Substitutions in a nanobody against a DUF664 protein

The starting design is a 120-residue nanobody that sits against a mostly helical face of its target, a DUF664 domain-containing protein from Chloroflexota. All structures and binding effects described here come from computation, not measurement.

Target, possibly one domain of the full protein: MISSDVLTTLFQHHVWANLQIVEACRALTAEQLAYSKVWAYGSIFVTLQHITRAEQGYFSRISTGKRRVRPENEPDMTLGEIADSLRATGAGLIEWAHKIKAEDTVQIEWDNGELRPMPTALLFVQVIEHAHEHREQIKAMLTELGIEPPDLQGWAYFERVY

Starting design: ELQLVESGGGLVQAGGSLTVSCAASGDTISTNAMGWSRQAPGKERELVAEIITAPLILYADTVKGRFTISRDNAKNTLYLQMNSLKPEDTAMYYCAAWNVSPGYRVSHHWGQGTQVTVSG

The predicted pose of the binder on its target:
């Protein structure tokens, strides 16, 4: 059994949770993937893609200090592409979590154009919290469709990985 | 640029064992998410084993308990040990790596594959 420090373990769980929710969505029909509610970000598919694209953006800022520039009319990802992206950024986040120092900052542009320094470590908090919130929206929509959502708690992670 | 070359495939009797290897060159694989996919005739390619970072290793239900993925960073090589092989494990086996360039692009690399044939 290989042990990981707390920081690595947090992001290992994060990667695992994202891949599990993608796997739960692979069994859905097109109609189910399009299921949406006014309290959610969008449909199940749109919310899953949003998790993925946001993580690409967070990773870009963490690793380079720059926003990810999104193409106009960016085409929808397939579930396979979503999973591939989450594997890649997930591994990158685990690596970079140990490269960032407490004093490191990134410049963040606010709505008024003002640049403000933000601790880079806060982007790692945002990675976890943003994905968790949206995964819970997807799980709630699965429940409304009569589909048992995956258990993504730390105990389920322990049972699956250890 | 990362290059992946699979080897070790062959013909084996049902119930037998085989290990396939994926030698990586052009970059290290120690921090990459890696995996093994397979494609049987007339079927879509499926991911059967993946390693993100130890201990985060995942298996398809169809191979769990029979297959073991491992990575030797010193040899820059990924392995898939396959035990208790069944005829339905017959497929071309591909090594895969997922990489993200800082800031910009996810890339997905495959090798050319190695054929595993299980008779019986």

Numbering runs sequentially along each chain, without an antibody scheme. The binder's CDR2 loop lies over target Q12, V15 and W16, and its E50 forms a salt bridge with target R87. In CDR3, W98, V100 and V106 rest along the target helix spanning D84 to T89, while CDR1 meets target R87 and E95. Each round makes a substitution in the incumbent, the best design so far, and is judged against it.

Round 1. Q: Binder L58, in CDR2, rests against target W16. Does L58K damage the interface? A: Yes, predicted binding suffers badly. No reliable pose emerges, but a charged lysine is probably a poor replacement for leucine against an aromatic ring.

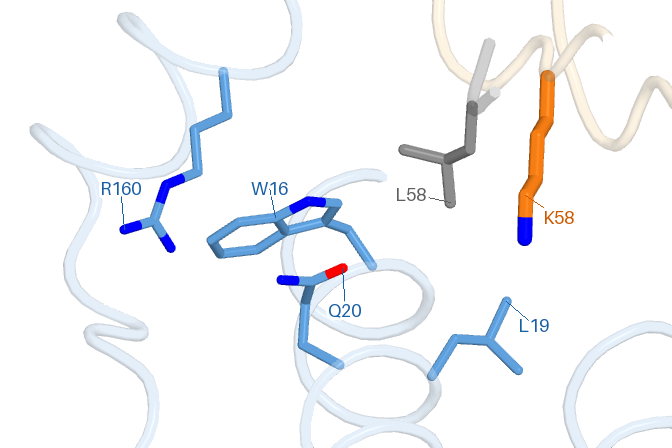
L58K, with the old side chain in gray, the new one in orange, and target W16, L19, Q20 and R160 in blue. In every panel, a dashed line is a polar contact in that particular model; the text counts only contacts that most of the models share.

Round 2. Q: Would L58D, at the same contact with target W16, make binding worse or better? A: Worse, by prediction, and the binder's placement is uncertain. Since both charges fare poorly, the loss of nonpolar contact is a likely cause.

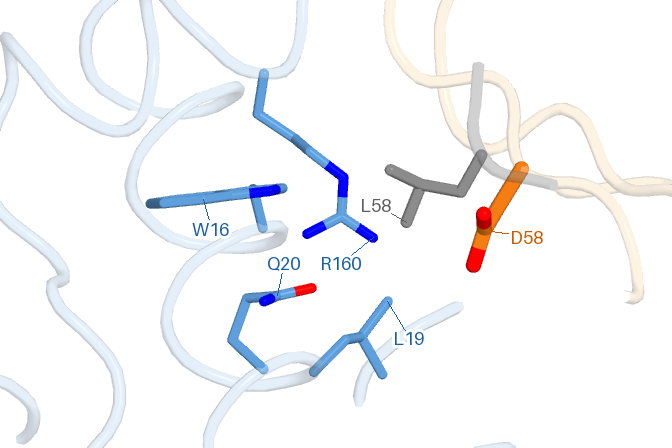
L58D beside target W16, L19, Q20 and R160.

Round 3. Q: Binder P55, in CDR2, touches target Y162. Could P55A cost the binder some grip? A: No, the modelled grip stays about as before, and the incumbent is kept. Alanine meets target I2 instead. Binder I52 loses target V15, binder V100 loses target T89, and binder A54 gives up its backbone hydrogen bond to target Q12, apparently at little net cost.

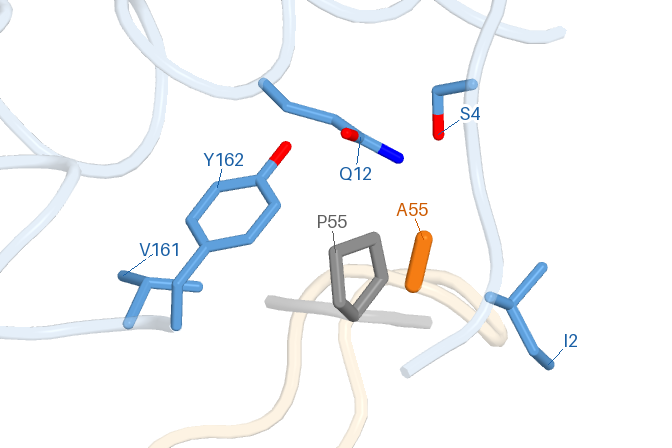
P55A with target I2, S4, Q12, V161 and Y162.

Round 4. Q: Binder E50, in CDR2, lies against target R87 in a salt bridge. Should we expect E50Y to improve the binder? A: No, expect a steep decline. The complex cannot be modelled with confidence. Tyrosine removes the charge that complements arginine and adds bulk, and either could be responsible.

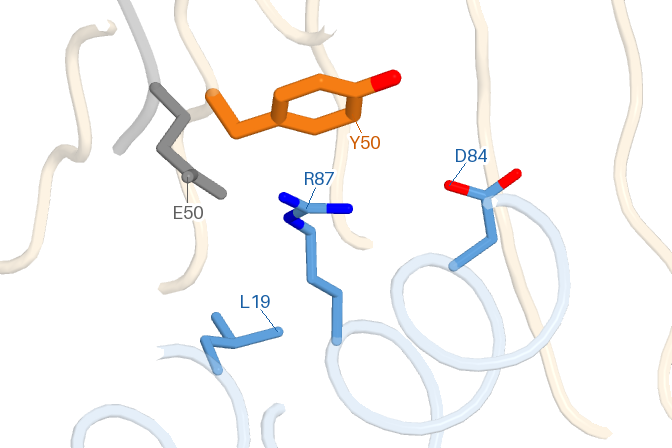
E50Y near target L19, D84 and R87.

Round 5. Q: Binder V100, in CDR3, nestles among target F59, A88 and T89. Is V100Q likely to hurt the interaction? A: Yes, it is predicted to hurt. No dependable arrangement is found, and a longer, polar side chain plausibly fits this largely nonpolar patch poorly.

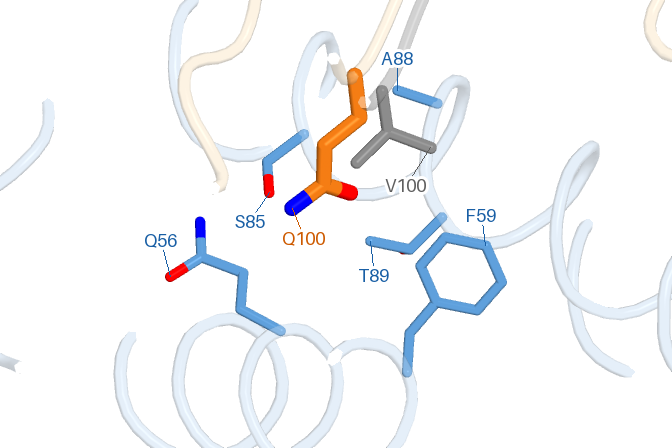
V100Q among target Q56, F59, S85, A88 and T89.

Round 6. Q: Binder Y104, in CDR3, only grazes target R68. Tighter or looser binding after Y104R? A: Much looser, as computed. The pose is unresolved, though a long, positive side chain near target R68 could bring both crowding and repulsion.

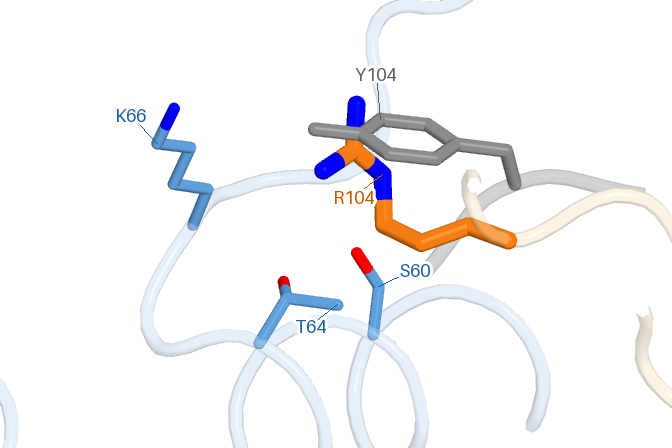
Y104R with target S60, T64 and K66.

Round 7. Q: Binder L56, in CDR2, sits against target Q12, V15, W16 and V161. Does L56Q harm the interface? A: Yes, binding is expected to suffer. With no trustworthy pose to inspect, the likely explanation is that a polar amide serves these mostly hydrophobic neighbours less well than leucine.

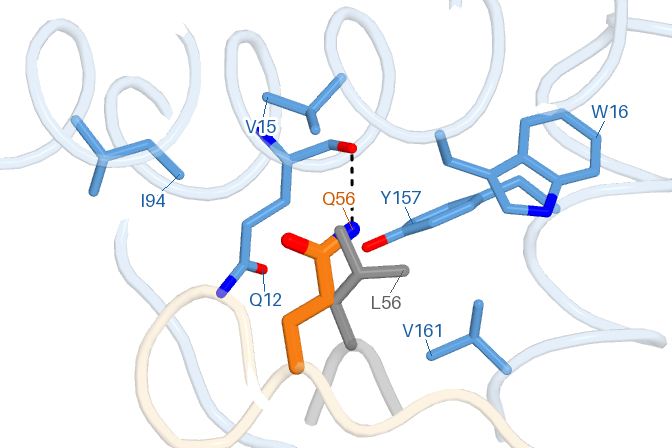
L56Q among target Q12, V15, W16, I94, Y157 and V161.

Round 8. Q: Would L58Y, replacing the leucine on target W16 with an aromatic residue, make binding worse or better? A: Far worse in the prediction, with no convincing placement. Together with the lysine and aspartate results, this suggests that the position suits a nonpolar side chain of modest size.

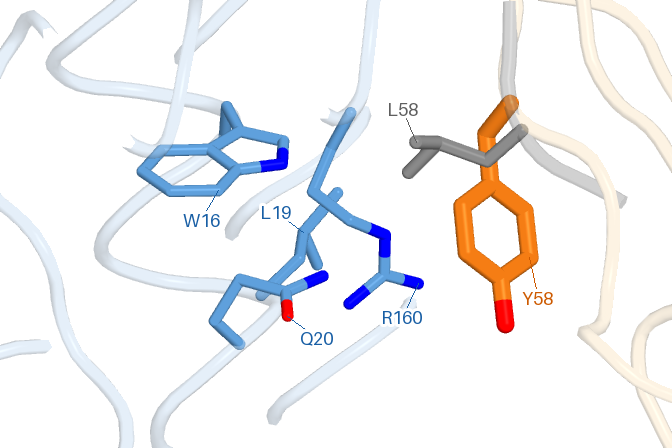
L58Y beside target W16, L19, Q20 and R160.

Round 9. Q: Could Y104G, removing the CDR3 side chain that brushes target R68, loosen the binder's grip? A: No, the predicted grip tightens greatly, and this variant becomes the incumbent. The backbone of G104 now hydrogen-bonds to target R68. Glycine probably lets the loop bend or approach in a way that tyrosine and arginine hinder.

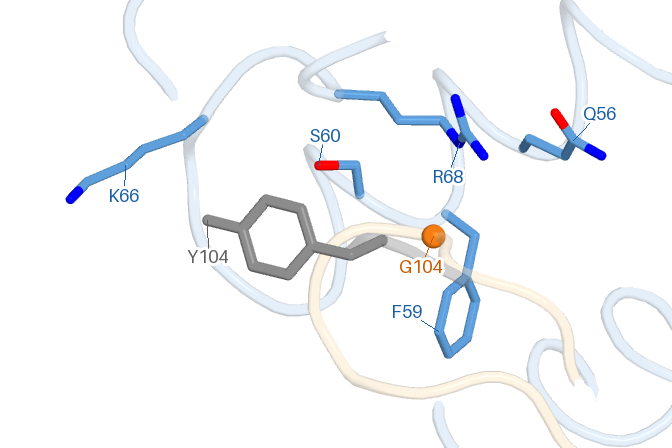
Y104G with target Q56, F59, S60, K66 and R68.

Round 10. Q: In the incumbent, binder L56 contacts target Q12, V15 and W16. If we introduce L56F, should we expect improvement? A: No, expect a large decline. Phenylalanine keeps target Q12 and V15 but trades W16 for I94 and Y157. Binder T53 and A54 lose their hydrogen bonds to target Q12, and binder P55 leaves target V161. Binder I52 and T53 gain contact with target A91, and binder D61 forms a salt bridge with target R160. The ring seems to displace CDR2, at a cost these gains do not repay.

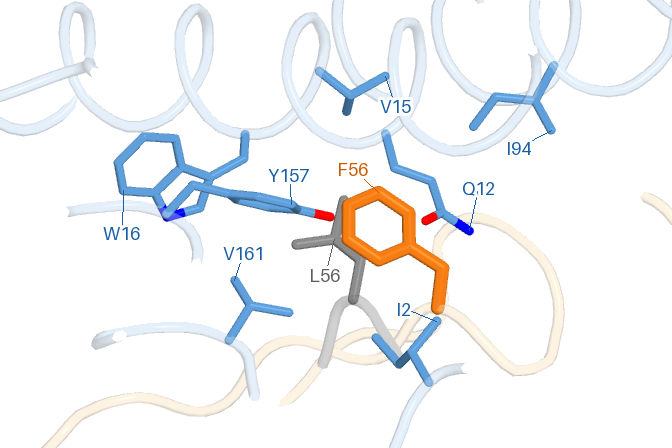
L56F among target Q12, V15, W16, I94, Y157 and V161.

Round 11. Q: Binder T31, in CDR1, touches and hydrogen-bonds to target E95. Is T31S likely to hurt the interaction? A: No, the computed interaction stays about the same, so the incumbent stands. Serine keeps the contact without the hydrogen bond. Binder P55 and L58 pick up target I2 and W16 respectively, which may offset that loss.

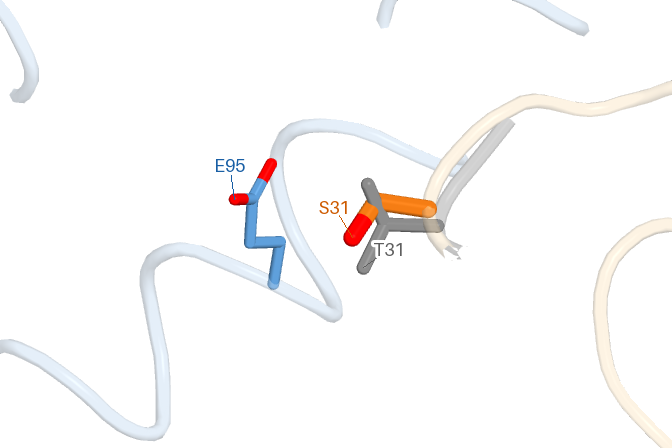
T31S beside target E95.

Round 12. Q: The backbone of binder G103, in CDR3, hydrogen-bonds to target S60 and S63. Tighter or looser binding after G103V? A: Far looser, by prediction. No reliable pose remains. A branched side chain probably obstructs the close approach or backbone shape that those bonds need.

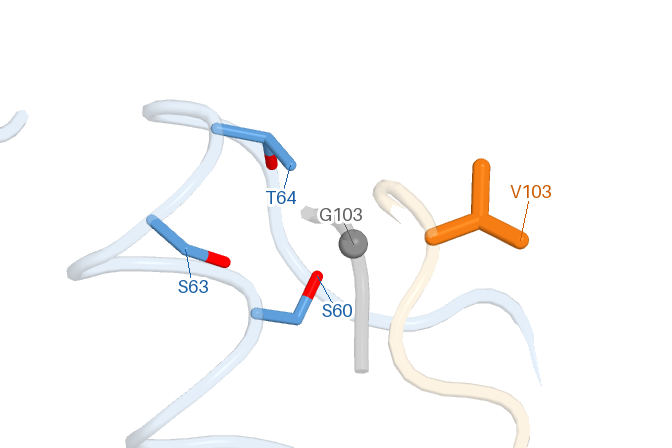
G103V near target S60, S63 and T64.

Round 13. Q: Binder N99, in CDR3, makes only glancing contact with target A88. Does N99R damage the interface? A: No, predicted binding benefits, and N99R joins Y104G in the incumbent. Arginine also just skims target A88, while over in CDR2, P55 gains target I2 and L58 regains target W16. The effect may be indirect, but the same contacts appear with T31S without a benefit, so they do not explain it alone.

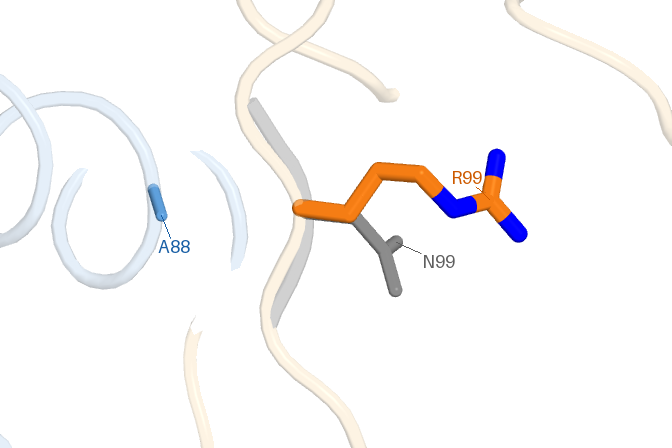
N99R beside target A88.

Round 14. Q: Would R99V, replacing that arginine at the edge of target A88, make binding worse or better? A: Neither, as modelled, and R99 stays. Valine likewise hardly meets target A88. Its similar result suggests that the advantage over asparagine does not depend on positive charge.

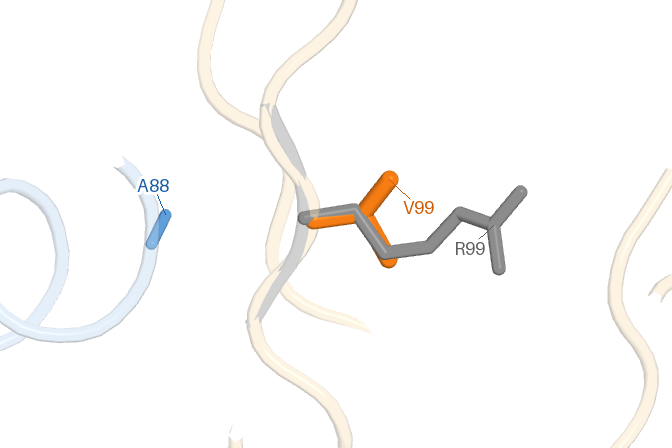
R99V beside target A88.

Round 15. Q: Binder L56 still lies against target Q12, V15 and W16. Could L56F cost some grip now that R99 is present? A: Yes, the predicted grip loosens sharply. The ring contacts target Q12, V15, Y157 and V161, again leaving W16. Binder T53 gains target A91 but loses its hydrogen bond to target Q12. Binder T31 loses its hydrogen bond to target E95, and binder A54 parts from target I2. In both backgrounds, phenylalanine appears too bulky to preserve the fit of CDR2.

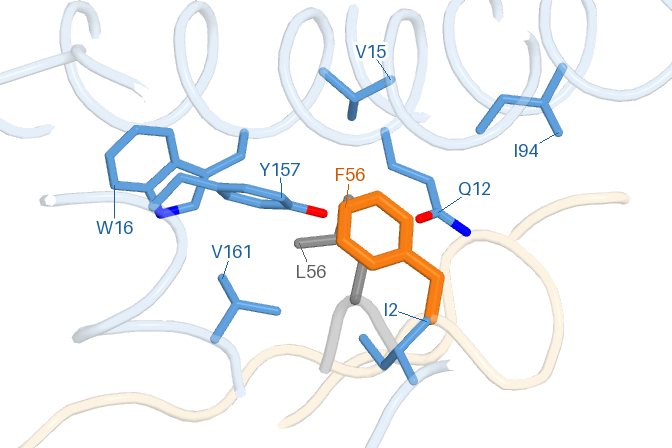
L56F with target I2, Q12, V15, W16, Y157 and V161.

Round 16. Q: Binder P55 now rests on target I2, V161 and Y162. Should we expect P55G to improve the binder? A: No, expect no meaningful change, so proline is retained. Glycine only brushes target I2, S4, Q12, Y157 and V161, and the backbone bond from binder A54 to target Q12 disappears. As with alanine, the proline's contacts and that bond seem dispensable.

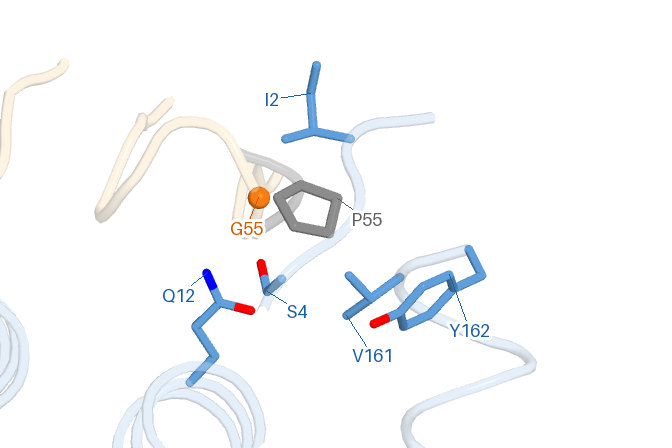
P55G with target I2, S4, Q12, V161 and Y162.

Round 17. Q: Binder H108, in CDR3, leans on target D84 and hydrogen-bonds to it. Is H108T likely to hurt the interaction? A: No, it is predicted to help, and it enters the incumbent. Threonine scarcely reaches target D84, so the contacts do not explain the gain. A smaller, branched residue may suit the base of the loop.

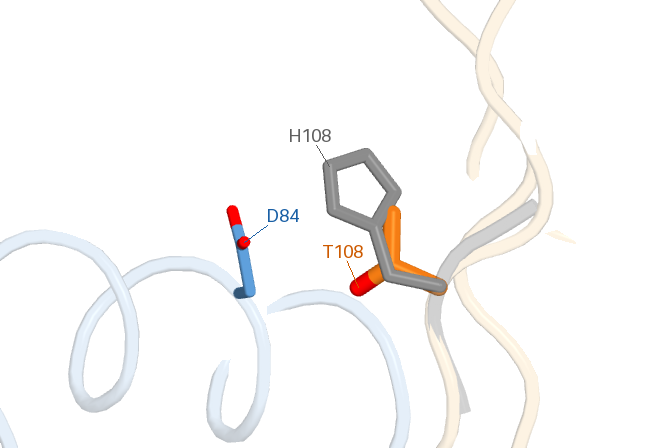
H108T beside target D84.

The best design overall carries N99R + Y104G + H108T. It ranks far above the start in predicted binding, and its interface is modelled with confidence.

Final design: ELQLVESGGGLVQAGGSLTVSCAASGDTISTNAMGWSRQAPGKERELVAEIITAPLILYADTVKGRFTISRDNAKNTLYLQMNSLKPEDTAMYYCAAWRVSPGGRVSTHWGQGTQVTVSG

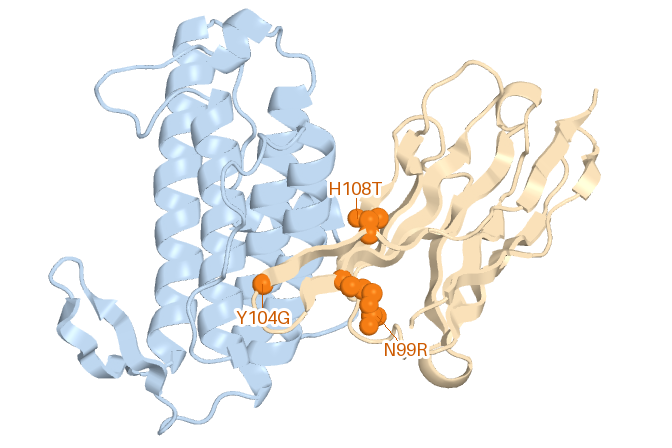
The whole final complex, with the target in pale blue, the binder in pale orange, and side chains that differ from the start as orange spheres.

Against this target, the predictions favor moderately sized aliphatic side chains at the nonpolar contacts: binder L56 on target V15 and W16, binder L58 on target W16, and binder V100 among target F59, A88 and T89. They also favor the acidic binder E50 opposite target R87, and glycines at binder positions 103 and 104, whose backbones bond to target S60, S63 and R68. Binder T53 and W98 hydrogen-bond to target Q12 and D84 respectively, though neither is tested by substitution.

Away from these main contacts, the predictions prefer arginine or valine to asparagine at binder position 99 and threonine to histidine at 108, while 31 and 55 tolerate the small residues tried. They argue against charge or tyrosine at binder position 58, glutamine or phenylalanine at 56, glutamine at 100, tyrosine at 50, and bulky side chains at 103 or 104.